Mutating a minibinder against LAMTOR5

Our starting design is a 77-residue minibinder that lays a helix against a helix of the Ragulator complex protein LAMTOR5 and pairs a strand with the edge of its sheet. All structures and binding effects here are computed, not measured.

Target sequence: MEGALEHHLEDTMKNPSIAGVLCADSQGLNLGCRGTLSDEHAGVISVLAQQAAKLTSDPTDIPIVCLESDTGNIMIRKQGGITVAVHKMAS

Starting binder: MSKKKRLKIMEIHLEALIKAMKLVLKGEVPEAEITVPTKDGIYRFLVTKDDNGNLLVKLIQEGNFALRVIFPNRNHQ

Here is the predicted structure of the unmutated complex.
């Protein structure tokens, strides 16, 4: 897991529009991060994704939580039991 | 207010925000306002829908911050 996840994080960061990436488990544990997203963000990112899933009873209707600000957007979604957050710069 | 502080306030009071989000998503109200008292003050969140039908949560004191919940598989069913 760690090696494949590290490759994914590095590949994600190759996009110049992406300022940060973080993967967390369902408990809020940081599984790996790069750039503007760090350990301190993992808990709230995980909680936002888990709580947004409660907005629907359809398990195939997976929401994306988008935090919008003047520094760009943080897009949060669950993928295969982990939560992935990407900070994309405004441009 | 810093990005970290905004996220922390939303995390702490997320149960009330989720209740308001459900009401707006079901169409029971066109929007809802959630008042969140903290040690640093009272923060007010507006829960509504955007023009595409996505849920939108705005911190009323900071017009440049928003949380949007997008259901990508639902808009054309």
């Amino acid at each position: 897991m760690e090696g494949a996840l590290e490759h994914h994080l590095e590949d994600t960061m190759k996009n110049p529009s992406i300022a940060g990436v973080l993967c967390a488990d369902s408990q809020g544990l940081n599984l790996g991060c790069r750039g503007t997203l760090s350990d301190e963000h993992a808990g709230v990112i995980s909680v936002l994704a888990q709580q947004a899933a409660k907005l629907t009873s359809d398990p195939t209707d997976i929401p994306i939580v988008c935090l919008e600000s003047d520094t760009g957007n943080i897009m949060i979604r669950k993928q295969g039991g982990i939560t992935v957050a990407v900070h994309k710069m405004a441009s | 207010m810093s990005k970290k502080k905004r996220l922390k306030i939303m995390e702490i009071h997320l149960e009330a925000l989720i209740k308001a989000m459900k009401l707006v998503l079901k169409g029971e109200v066109p929007e809802a306002e959630i008042t969140v008292p903290t040690k640093d003050g009272i923060y007010r969140f507006l829960v509504t829908k955007d023009d595409n039908g996505n849920l939108l949560v705005k911190l009323i004191q900071e017009g440049n911050f928003a949380l949007r919940v997008i259901f990508p598989n639902r808009n054309h069913q």

Along the binder's first helix, L7, E11, L14, I18 and M21 follow the target surface from V44 to L55. On its fourth strand, A66, R68 and I70 form backbone hydrogen bonds with target E68, C66 and I64, and the following loop brings F71 and R74 to target D61. Each step mutates the parent sequence, meaning the best binder so far.

Step 1 combines E11M and R68L. Binder E11 lies against target V44 and V47, while R68 adds a salt bridge with target E68 to its strand pairing. Modeling suggests that the binder loses affinity, so the parent stays. No reliable pose emerges. Leucine cannot form the salt bridge, which may matter, but neither mutation is tested alone.

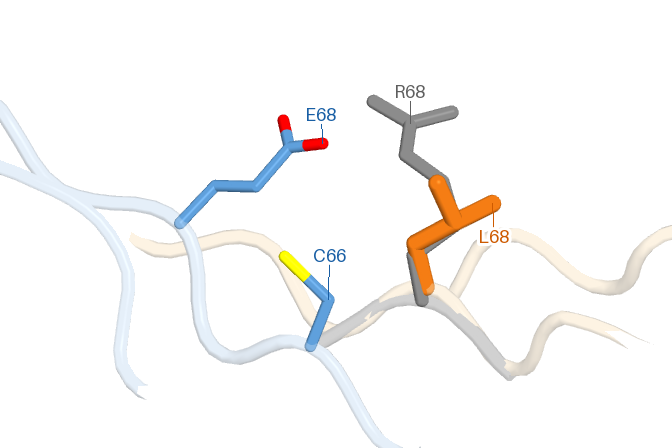
R68L beside target C66 and E68, with the old side chain gray, the new one orange and target residues blue. Only one of the repeated predictions is pictured each time, with dashes for its possible hydrogen bonds; a bond that most other predictions lack is treated as absent in the text.

Step 2 makes K4H and R6I in the helix. Binder K4 forms a salt bridge with target E40, and R6 has no lasting contact. The predicted binding outlook is strongly positive, and both mutations enter the parent sequence. H4 rests against target E40 without the salt bridge, I6 finds no steady partner, and binder K22 leaves target L55. These contacts do not explain the gain.

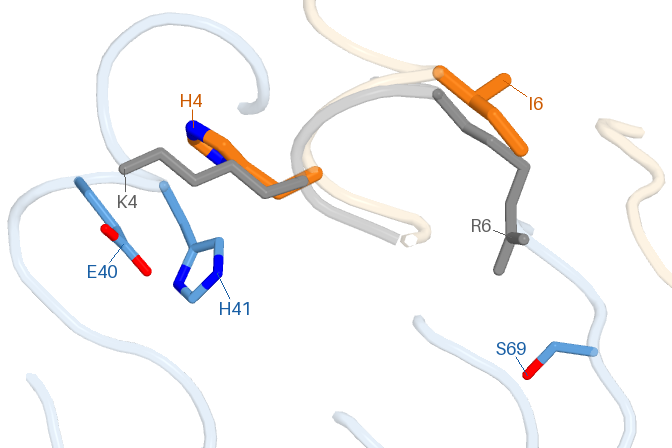
K4H and R6I with target E40, H41 and S69.

Step 3 pairs L7K with P30K. Binder L7 touches target V44 and L67, while P30 sits in a loop without a regular partner. Compared with the parent, this binder shows a predicted loss of affinity and is dropped. K7 keeps only target V44, and K30 engages nothing. Plausibly, a charged side chain gives up hydrophobic contact and nothing in this variant compensates.

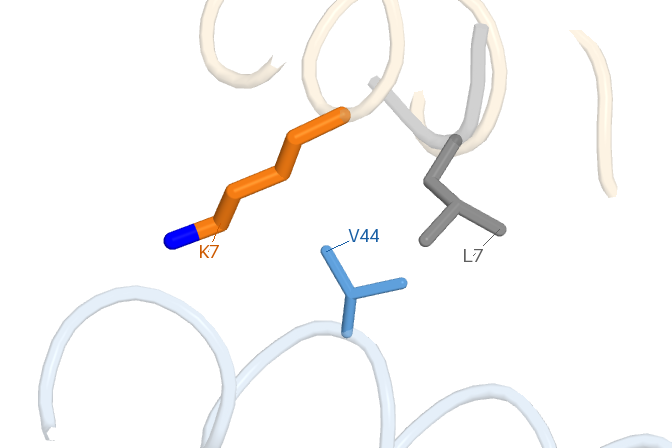
L7K near target V44, with the old binder laid onto the new pose.

Step 4 introduces N64I and L67F. Binder N64, just before the strand, hydrogen-bonds to target D70, and binder L67 lies against target V65 and L67. The pair is predicted to disfavor binding and is not kept. F67 retains both neighbors, but I64 loses target D70. Isoleucine has no side-chain hydrogen bond to offer, a likely cost, although the larger ring may also contribute.

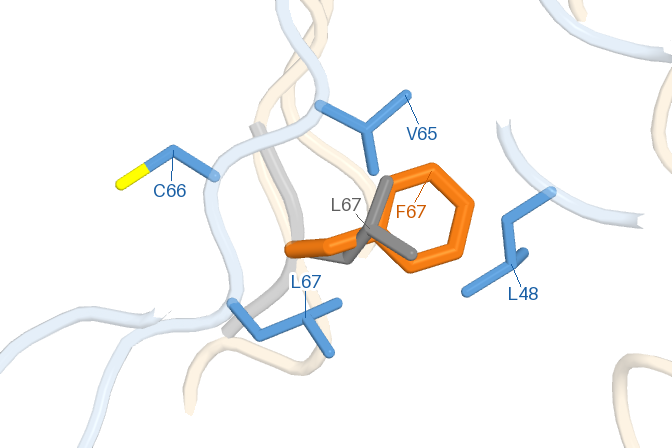
L67F among target L48, V65, C66 and L67.

Step 5 tries H4T and L67I, where binder H4 touches target E40 and the leucine touches target V65 and L67. In this binder, the mutations have essentially no computed effect on binding, and the parent stands. T4 only grazes target E40 and H41, I67 keeps target L67 but loses V65, and binder K22 regains target L55. These small changes may offset each other.

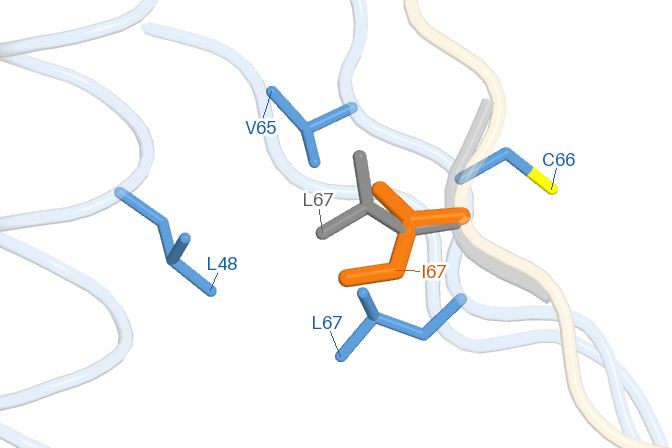
L67I with target L48, V65, C66 and L67.

Step 6 combines L67I with M21I, at a helix position that rests on target L55. Together they are predicted to yield a much looser binder, which is discarded. I21 still reaches target L55, but binder V69 no longer does, and I67 again loses target V65. Since L67I is tolerated in step 5, suspicion falls on M21I or the combination: a β-branched residue may fit less readily than flexible methionine where helix and strand converge.

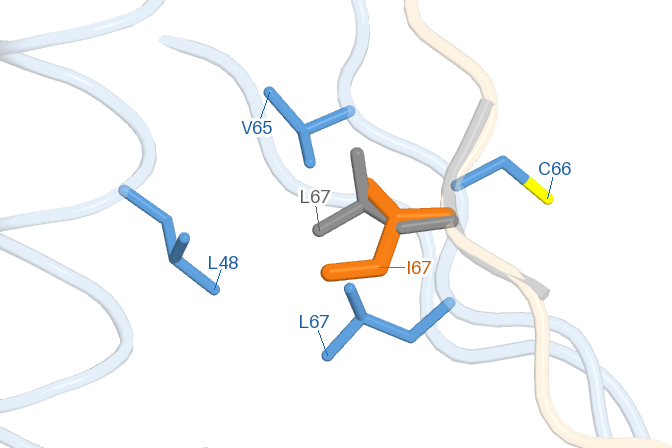
L67I and the surrounding target residues L48, V65, C66 and L67.

Step 7 makes L14F and F65V. Binder L14 meets target V47, L48 and Q51, while F65 only brushes target L67 and E68. Modeling suggests that the binder retains its affinity, and the parent is unchanged. F14 trades target V47 for A52, and binder V65 remains marginal. Binder E11 and K22 pick up target V47 and L55, while the two chains' L67 residues part. The interface seems to accommodate the ring without profiting from it.

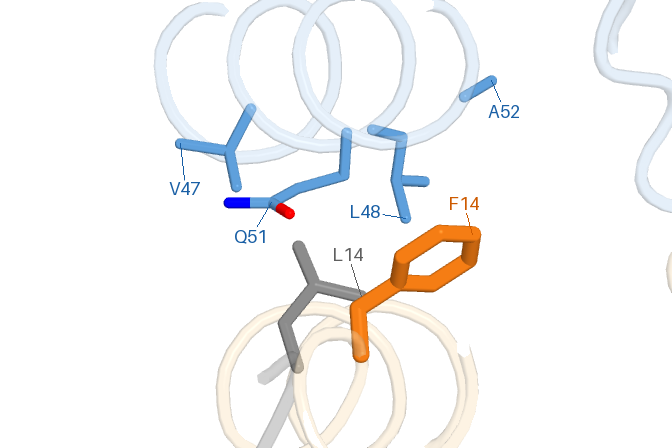
L14F against target V47, L48, Q51 and A52.

Step 8 introduces A66S and R74K. Binder A66 pairs through its backbone with target E68, and R74 forms a salt bridge with target D61. The computed outlook for binding is negative, so neither is adopted. S66 adds a hydrogen bond to target E68, whereas K74 touches target D61 without the salt bridge. Arginine's broad guanidinium group probably reaches this carboxylate better than lysine's amine, despite the equal charge.

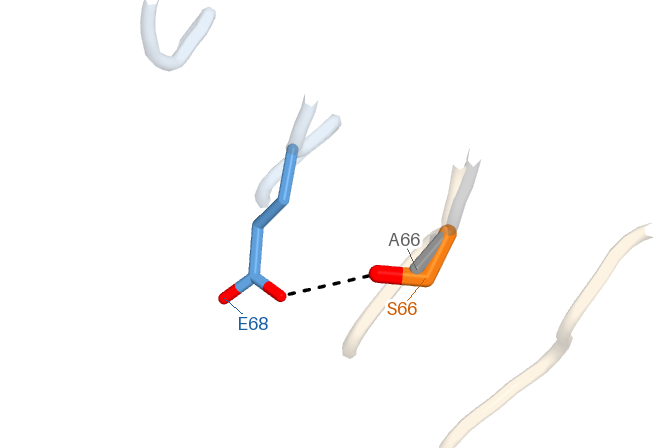
A66S next to target E68.

Step 9 joins L7K and R74K, altering the helix contact with target V44 and L67 and the loop's salt bridge to target D61. Relative to the parent, the binder shows a large predicted loss of affinity and is set aside. It cannot be placed on the target with confidence, so we can only infer that weakening both ends of the interface is costly.

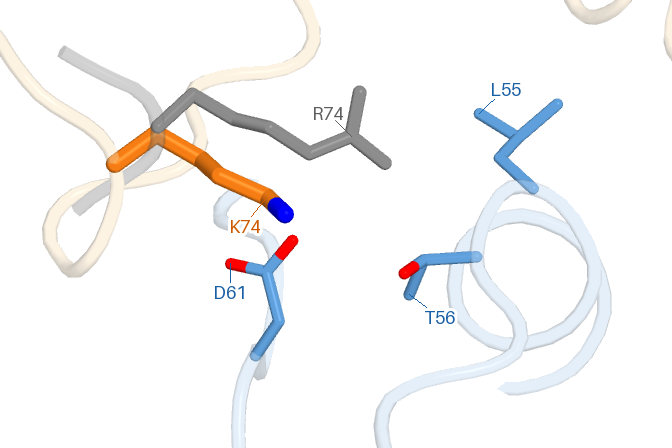
R74K with target L55, T56 and D61.

Step 10 joins L7K and H13L. Binder L7 lies against target V44 and L67, and H13, further along the helix, has no stable contact. The pair is predicted to favor binding strongly, and this becomes the parent sequence. L13 now touches target L67, and K7 moves to target E40 and H41. Binder K3 leaves target T71 for T36, S38 and a backbone hydrogen bond to H41, while binder E11 and L14 loosen from target V44 and Q51, respectively.

The helix appears to have reseated. Because L7K accompanies predicted losses in steps 3 and 9, its value probably depends on context: L13 may take over the hydrophobic contact, freeing lysine to sit beside an acidic residue. H13L is not tested alone, so the credit stays with the pair.

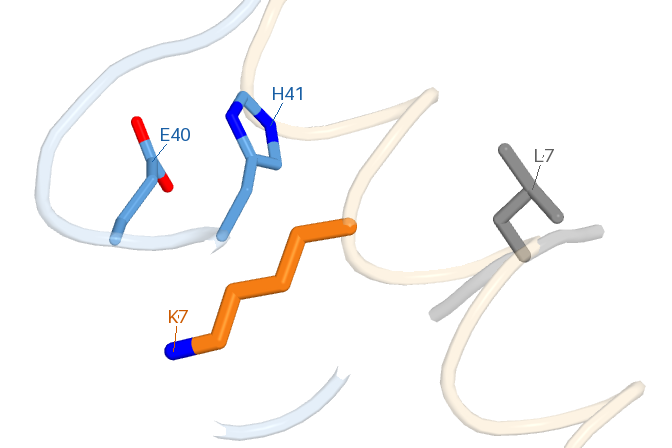
L7K near target E40 and H41, with the old binder laid onto the new pose.

Step 11 makes H4K and A66S. Binder H4 now only skims target E40, and A66 still pairs with target E68. Introduced here, the mutations have no appreciable effect on predicted binding and are not carried forward. K4 stays peripheral, and S66 again adds its hydrogen bond. This points toward R74K as the likelier liability in step 8.

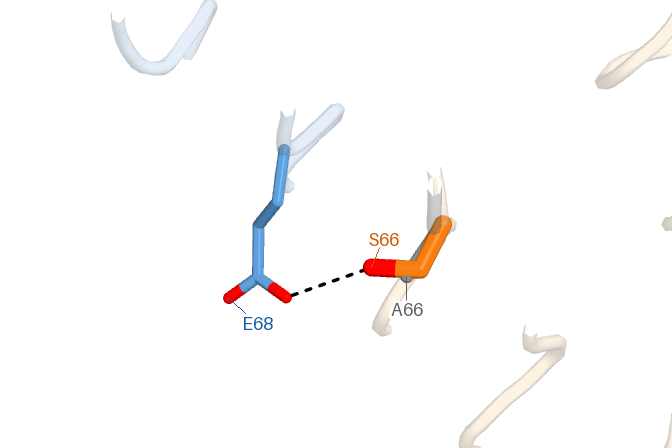
A66S alongside target E68.

Step 12 tries I6H and N64H. Binder I6 now rests on target H41, and N64 hydrogen-bonds to target D70. The mutations yield a far looser binder in the model, and the parent remains. H6 loses its contact, and H64 touches target D70 without the hydrogen bond. Binder K3 releases target T36, S38 and H41, while binder I18 and K22 gain target L55. The start of the helix seems to come unmoored, and the missing bond echoes step 4.

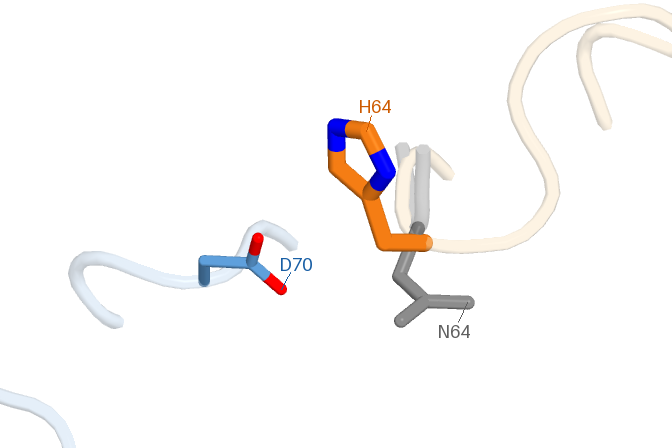
N64H beside target D70.

Step 13 places A66V and L67W in the strand, where alanine pairs with target E68 and leucine meets target V65 and L67. Modeling suggests a large loss of affinity, and both are rejected. V66 preserves the backbone bond, and W67 additionally reaches target L48. Target L67, however, gains binder F65 and loses binder M10. The bulky indole may crowd the helix away, so a side chain with more neighbors need not improve the fit.

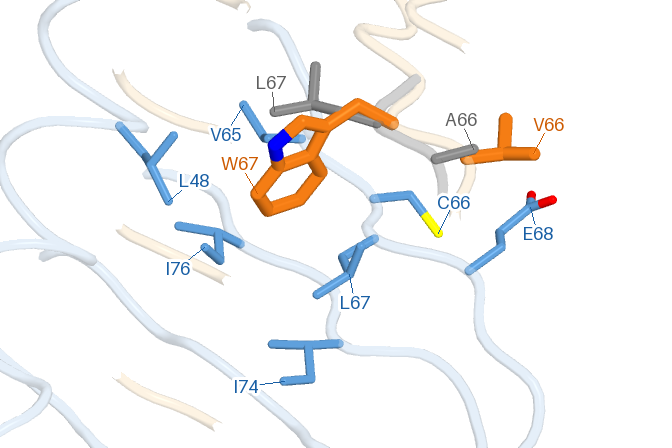
L67W and A66V amid target residues including L48, V65, L67 and E68.

Step 14 combines K7R and E11M. Binder K7 lies against target E40 and H41, and E11 scarcely reaches target V44. The predicted outlook is neutral, and we keep the parent. R7 holds the same partners, and M11 settles against target V44. Either basic residue apparently suits position 7, and the tolerance of E11M here hints that R68L matters more in step 1.

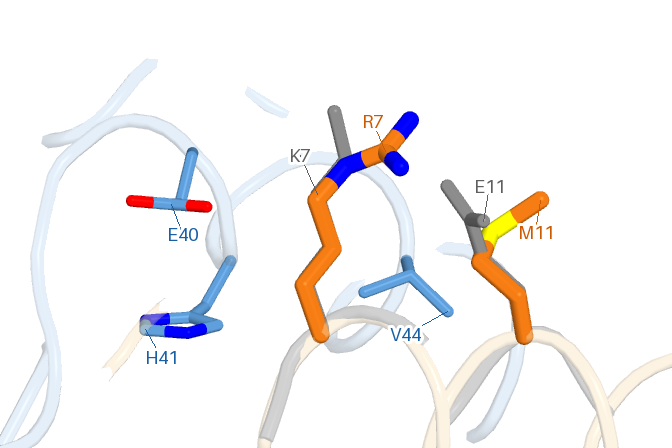
K7R and E11M with target E40, H41 and V44.

Step 15 introduces L25V and F71L. Binder L25, in the helix, has no consistent contact, while F71 touches target L55, T56, D61 and P63. Against the parent, predicted affinity is about unchanged, and the variant is not retained. V25 stays unengaged, L71 loses only target L55, and binder H4 gains a hydrogen bond to target E40. A smaller hydrophobic residue seems able to do most of the ring's work.

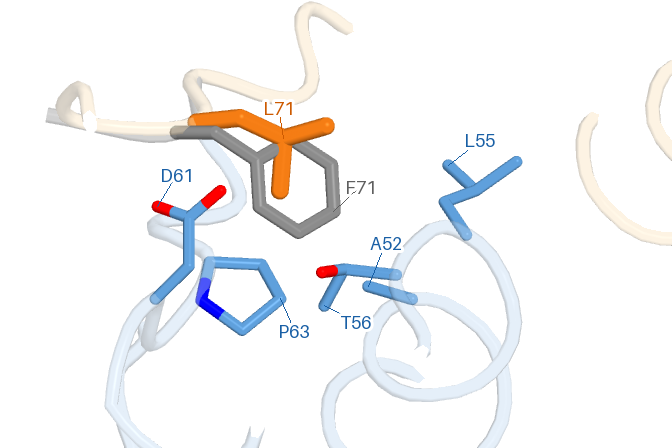
F71L among target A52, L55, T56, D61 and P63.

Step 16 pairs V69A with R74K. Binder V69 extends from the strand to target A52 and L55, and R74 bridges to target D61. The pair is predicted to disfavor binding heavily, so the parent holds. There is no trustworthy pose to inspect. Alanine may leave a hydrophobic gap, compounding the salt bridge loss seen with lysine in step 8.

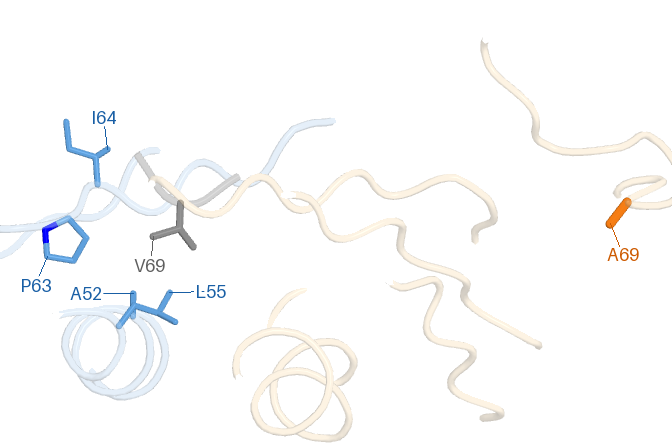
V69A near target A52, L55, P63 and I64, with the variant laid onto the earlier design's pose.

The best design overall comes from step 10. It carries K4H, R6I, L7K and H13L, has a confidently modeled interface, and is predicted to bind far better than the start.

Final binder: MSKHKIKKIMEILLEALIKAMKLVLKGEVPEAEITVPTKDGIYRFLVTKDDNGNLLVKLIQEGNFALRVIFPNRNHQ

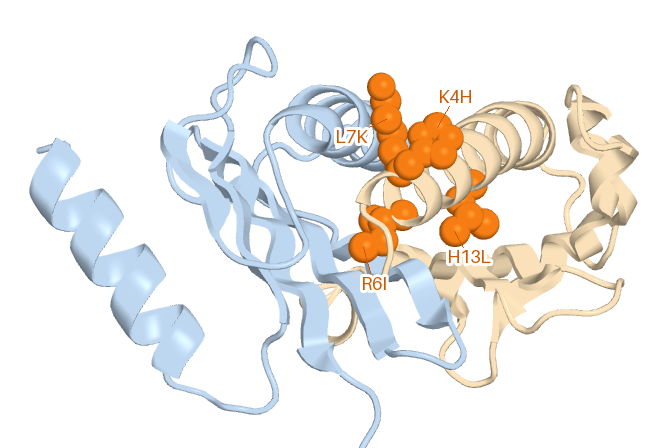
The final complex, with the target pale blue, the binder pale orange and side chains that differ from the start as orange spheres.

For LAMTOR5, the predictions favor a binder helix with a hydrophobic face: I6 on target H41, M10 and L13 on target L67, L14 on target V44, V47 and L48, and M21 and V24 on target L55. Binder K3 appears to hold the helix's start near target T36, S38 and H41. Lysine or arginine suits binder position 7 beside target E40 when L13 is present, whereas both K7 variants without L13 fare worse.

They also favor an intact strand pairing through binder positions 66, 68 and 70, with medium-sized hydrophobic side chains at 67 and 69 and phenylalanine or leucine at 71. Around this core, binder N64 hydrogen-bonds to target D70, and binder R68 and R74 form salt bridges with target E68 and D61. Binder positions 4, 11 and 65 look more permissive. Bearing in mind that every mutation comes paired with another, the predictions argue against removing those polar links, placing large aromatics at binder position 67, shrinking 69, or putting histidine at 6 or isoleucine at 21.